Let's begin with a glutamate. It sat on an exposed strand of our target, a thioesterase domain-containing protein, on a face where acidic side chains mingled with valines and threonines. The binder set against that face was a nanobody. Whenever I describe a structure or an effect on binding, it was computed, and none of it was measured.

Here is the target: MEMPDLTGGFVALLGLKFEEASADRVVISWQVRPELHQPFGIQHGGVYCSVVETAASVGGSLWLADRGTVVGVSNQTDFLRAVRDGELTAVGTPVHRGRSQQLWQVEITDADERLVARGQVRLQNLSRD

And here is the starting nanobody: EVQLVESGGGLVKPGGSLRLSCAASGFTAIVAYSAWFRQAPGKEREFVSKIFNTGSTRYADSVKGRFTISRDNAKNSLYLQMNSLRAEDTAVYYCARRVFRGNRPAAIWGQGTLVTVSS

I'll number residues sequentially along each chain, without an antibody scheme, which makes our glutamate E19. The nanobody's CDR2 loop covered it, along with target E20 and E87. CDR3 lay across target V91, T93 and E107, while CDR1, CDR3 and the framework met at target E113. Each round was compared with the baseline, the best design up to that point.

Round one tried N103S in CDR3, where the asparagine rested against target V95 and hydrogen-bonded through its backbone to target Q105. The prediction put this variant about level with the baseline, so it was not kept. The serine only grazed target Q105 and E107, which suggested that the asparagine's contacts had added little.

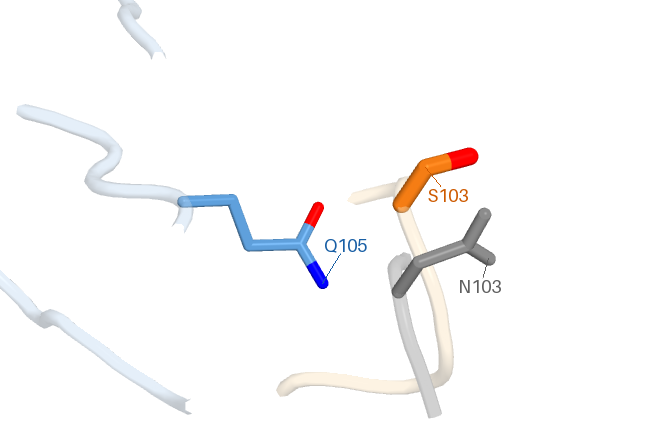
N103S beside target Q105, with the old binder laid onto the new pose, the old side chain gray, the new one orange and the target's residues blue. Throughout, dashed lines are the polar contacts of just the one model drawn; the text counts only contacts that most of the models share.

Round two paired N53S with S56T in CDR2. The asparagine had hydrogen-bonded to target E20, and the serine to target K17 and E19. In the modelling, this variant performed worse against the target than the baseline and was dropped. It could not be placed reliably. Threonine's extra methyl may have crowded a small polar site, but the two mutations were not separated.

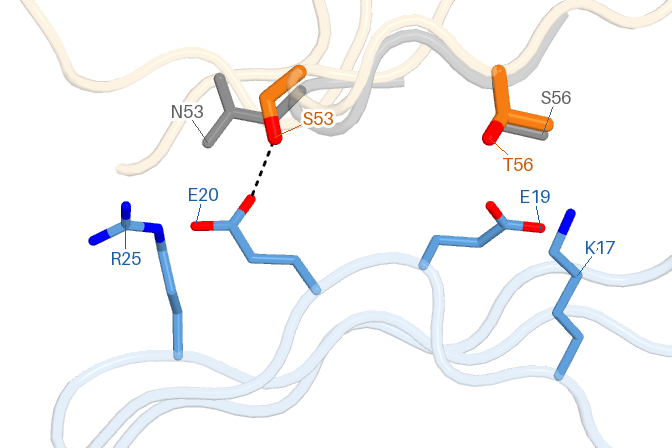
N53S and S56T with target K17, E19, E20 and R25.

Round three combined N53S, at that same E20 contact, with R58K. This CDR2 arginine formed salt bridges to target E19 and E87 and a hydrogen bond to target S29, despite the positive charge of target K17 nearby. The variant's predicted grip loosened sharply, and the starting design stayed. There was no trustworthy pose to inspect, though losing such a well-connected arginine seemed the likelier cause.

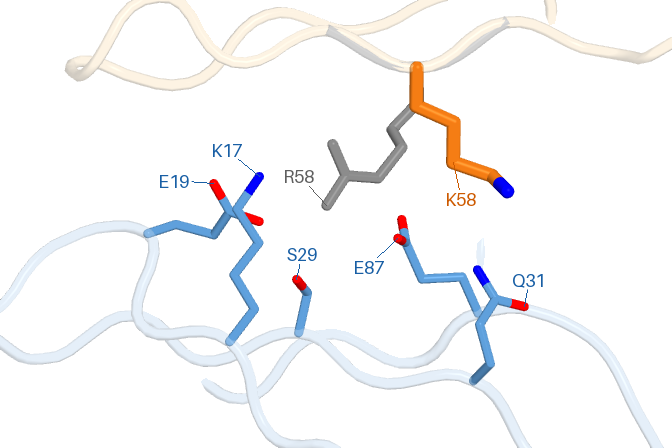
R58K, laid onto the earlier design's pose, among target K17, E19, S29, Q31 and E87.

Round four brought A107T to CDR3, where the alanine just brushed target E113. The computed verdict was improved binding, and T107 entered the baseline. The threonine lay against E113 and hydrogen-bonded to it, while binder R98 lost its salt bridge to that glutamate. Apparently a snug hydroxyl contact was worth the exchange.

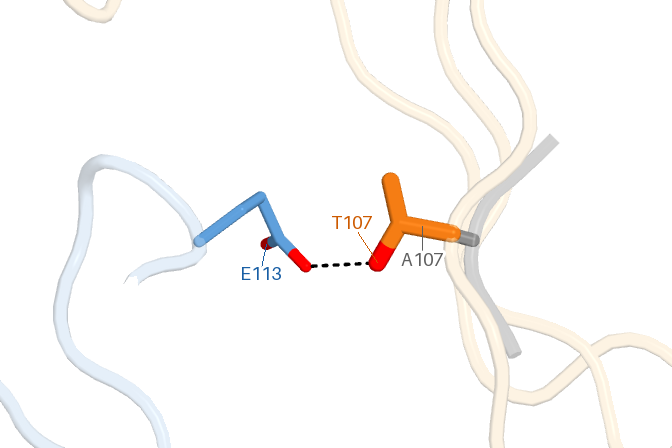
A107T next to target E113.

Round five tested R58K alone, replacing the arginine that linked target E19, S29 and E87. Predicted engagement with the target faded dramatically, so the arginine stayed. The lysine variant had no dependable pose. Since it kept the positive charge, the likely lesson was geometry: arginine's broad guanidinium group can serve several partners that lysine's single amine struggles to span.

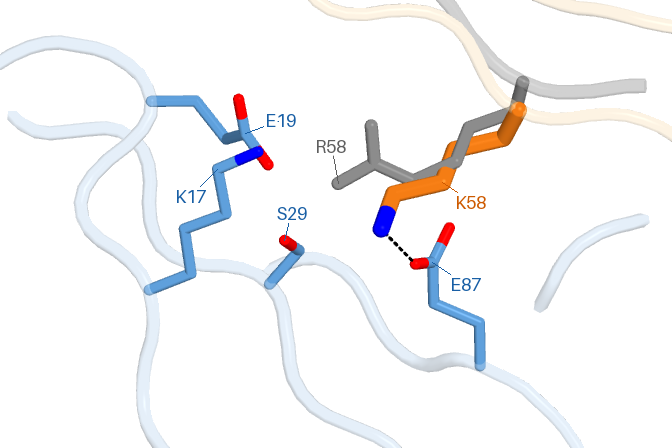
R58K with target K17, E19, S29 and E87.

Round six joined R58K to T107S, altering both the bridge between target E19 and E87 and the threonine on target E113. Introduced into this binder, the pair was a major setback for predicted binding and was discarded. Its contacts were uncertain. R58K alone had already been very costly, so this said little about serine at binder position 107.

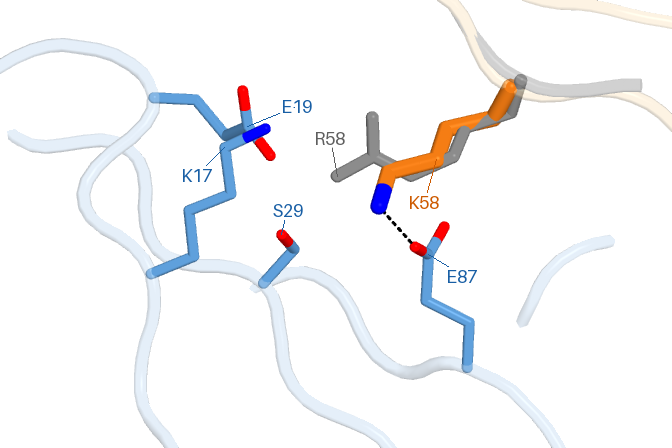
The R58K mutation of this pair, facing target K17, E19, S29 and E87.

Round seven tried N53L. In the current baseline, this CDR2 asparagine only skimmed target E20 and R25. The variant was predicted to bind far more loosely and was set aside. Leucine pressed against E20, binder T54 gained contacts with target E19, and binder T107 lost its packing on target E113. Plausibly, the greasy side chain screened a carboxylate from water without offering a hydrogen bond in return.

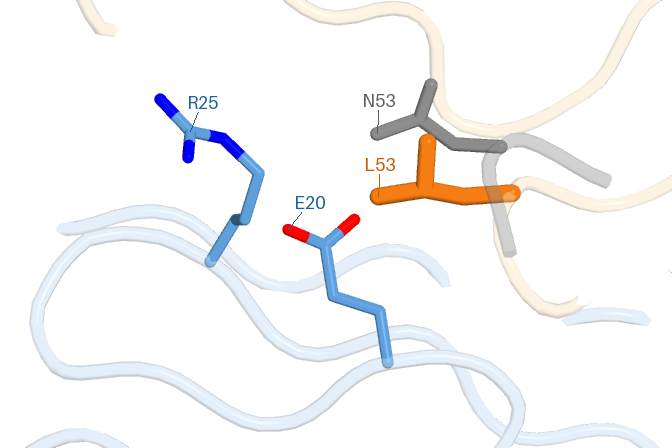
N53L near target E20 and R25.

Round eight made T54I and S56Y in CDR2. The threonine had hydrogen-bonded to the backbone of target E19, and the serine to target K17. Against the target, the modelled variant performed far worse than the baseline, and neither mutation was kept. No clear pose emerged. My inference is that this turn had little room for bulk, though either mutation could have been responsible.

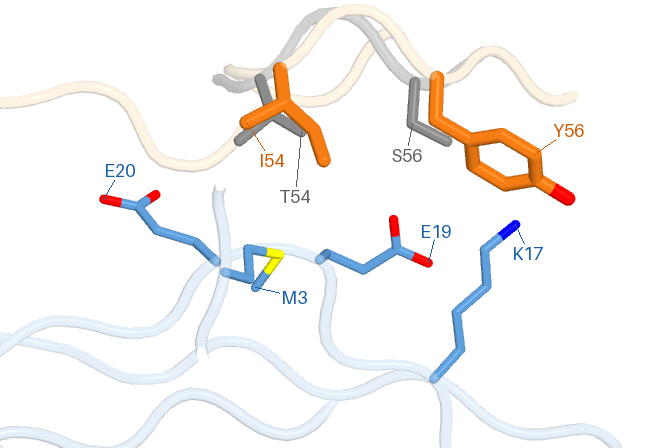
T54I and S56Y with target M3, K17, E19 and E20.

Round nine moved to CDR1 with I30M and Y33N. The isoleucine leaned on target R25, while the tyrosine lay over target T89 and E113 and hydrogen-bonded to the latter. The computed grip slackened greatly, leaving the baseline in place. Methionine still reached R25, but asparagine hardly met E113, and binder T107 and W109 both stopped packing there. New CDR2 contacts did not compensate. That pattern pointed toward the missing tyrosine, without isolating it.

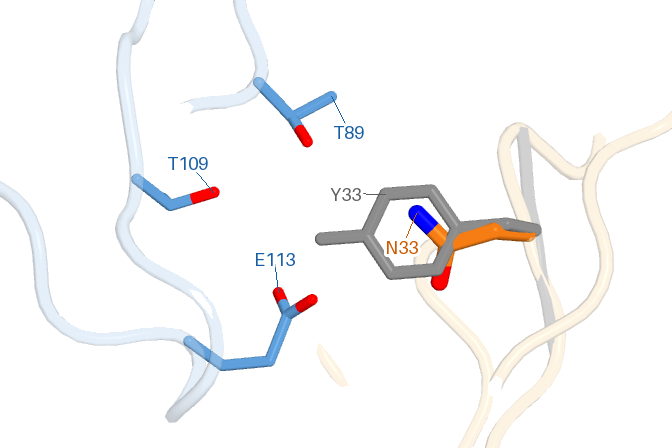
Y33N with target T89, T109 and E113.

Round ten combined R98Q and T107R in CDR3. The original arginine had a salt bridge to target E107, and the threonine held target E113. The verdict was much reduced binding in the prediction, and both mutations were dropped. Without a reliable pose, I can only suggest that a positive charge had to be precisely placed, even on this acidic surface.

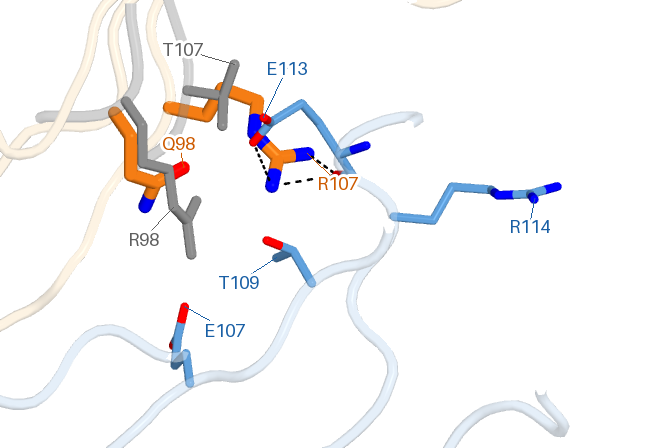
R98Q and T107R with target E107, T109, E113 and R114.

Round eleven paired K50N with T54K in CDR2. The original lysine made a salt bridge to target E87 and a hydrogen bond to target T89, and the threonine bonded to the backbone of target E19. Expected engagement fell away steeply, so the baseline stood. The variant's placement was unresolved. Perhaps the short, neutral asparagine left E87 short of a partner, or the new lysine fitted poorly in the turn.

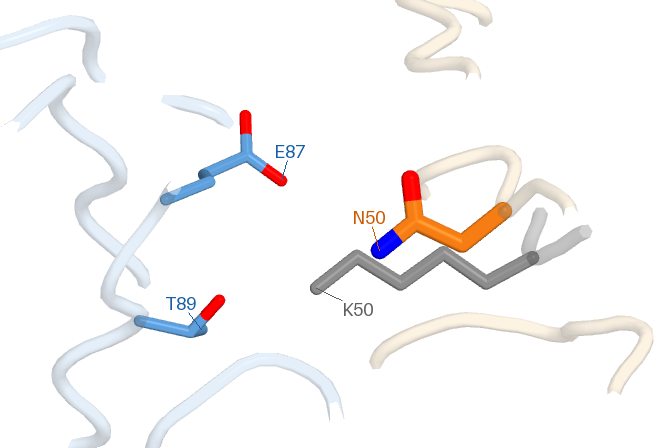
K50N opposite target E87 and T89.

Round twelve made A29P in CDR1 and F52Y in CDR2. The alanine had no consistent target contact, and the phenylalanine sat on target E19 and V27. Introduced together, they were an improvement for predicted binding, and both joined the baseline. Tyrosine kept the ring's contacts and added packing and hydrogen bonds with target E87 and T89, while binder T54 gained contacts with E19. The new hydroxyl was the tempting explanation, although proline, also without a lasting contact, might have helped by stiffening its loop.

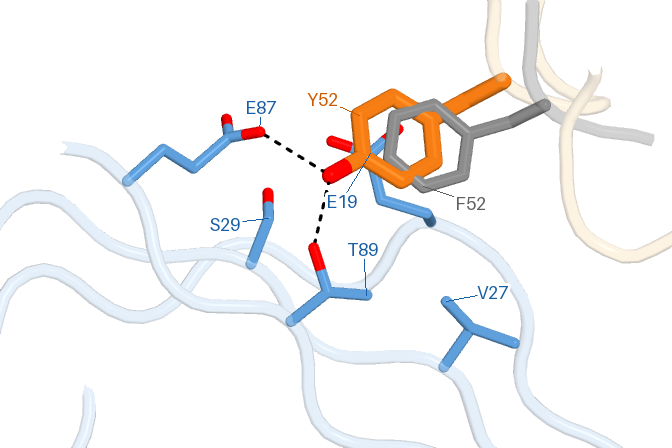
F52Y among target E19, V27, S29, E87 and T89.

Round thirteen tried N103P in CDR3. By now the asparagine's backbone hydrogen-bonded to target T93 and Q105, and its side chain to the backbone of target P94. Binding was predicted to be roughly on par with the baseline, so the asparagine stayed. Proline preserved both backbone bonds and lost the one to P94, again suggesting that this side chain mattered little.

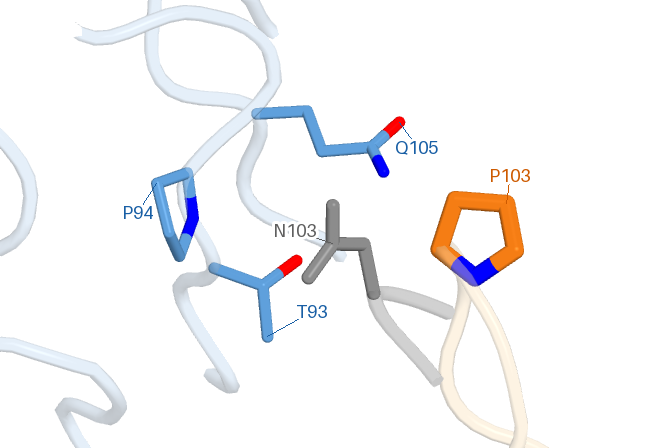
N103P beside target T93, P94 and Q105.

Round fourteen combined V31D in CDR1 with Y52H in CDR2. The valine lightly touched target E20, whereas the tyrosine spanned target E19, V27, E87 and T89. In the computation, this variant fared far worse than the baseline and was rejected. It gave no convincing pose. Aspartate may have been repelled by E20, and histidine may have been too short to replace the tyrosine's bonds.

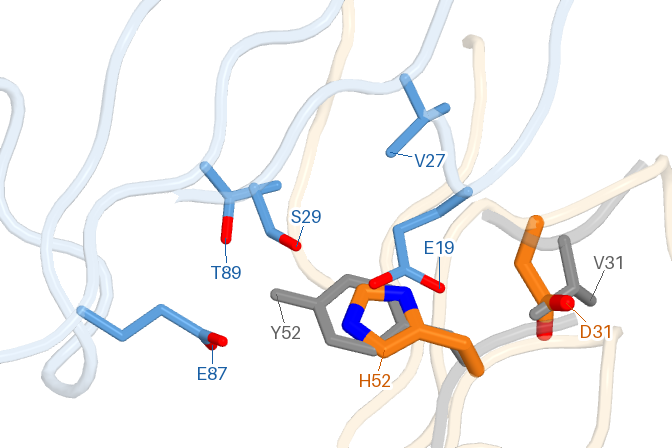
V31D and Y52H, laid onto the earlier design's pose, with target E19, V27, S29, E87 and T89.

Round fifteen made N53S and T54S in CDR2. The asparagine scarcely reached target E20, while the threonine rested on target E19 and hydrogen-bonded to it. The modelled grip tightened, and both serines were kept. Binder S53 hydrogen-bonded to E20, and S54 retained the contacts with E19. Small hydroxyl side chains probably suited these neighbouring carboxylates, but neither could take sole credit, and N53S had also appeared in two losing pairs.

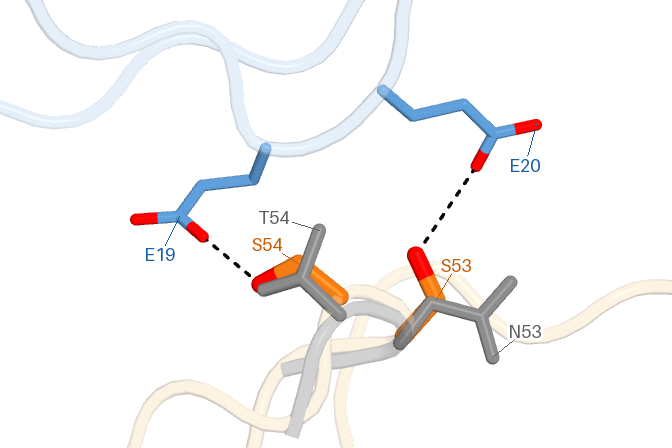
N53S and T54S with target E19 and E20.

That variant was the best of the series. It carried A29P, F52Y, N53S, T54S and A107T, ranked far above the start in predicted binding, and had a confidently modelled interface.

Here is its sequence: EVQLVESGGGLVKPGGSLRLSCAASGFTPIVAYSAWFRQAPGKEREFVSKIYSSGSTRYADSVKGRFTISRDNAKNSLYLQMNSLRAEDTAVYYCARRVFRGNRPATIWGQGTLVTVSS

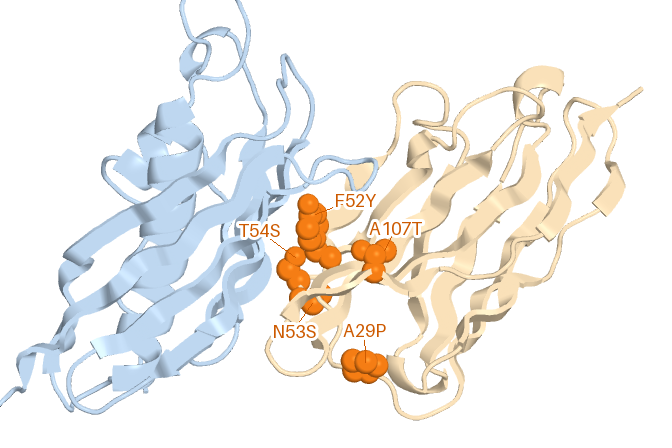
The whole final complex, with the target pale blue, the binder pale orange and the side chains that differ from the start as orange spheres.

So what did this target want? The predictions favored well-placed partners for its glutamates: binder R58 between target E19 and E87, with binder K50 on E87 and binder R98 on target E107. The best design set tyrosines at binder positions 33 and 52, both packing and hydrogen-bonding, and small hydroxyl side chains at 53, 54, 56 and 107. Binder F37, F47, F100, P105 and W109 supplied further packing but were never varied, while position 103 tolerated both serine and proline.

The clearest things to avoid were lysine at binder position 58 and leucine at 53. More tentatively, because those mutations came in pairs, the predictions argued against bulk at 54 and 56, an acid at 31, shrinking either tyrosine, or moving the positive charges away from 50 and 98.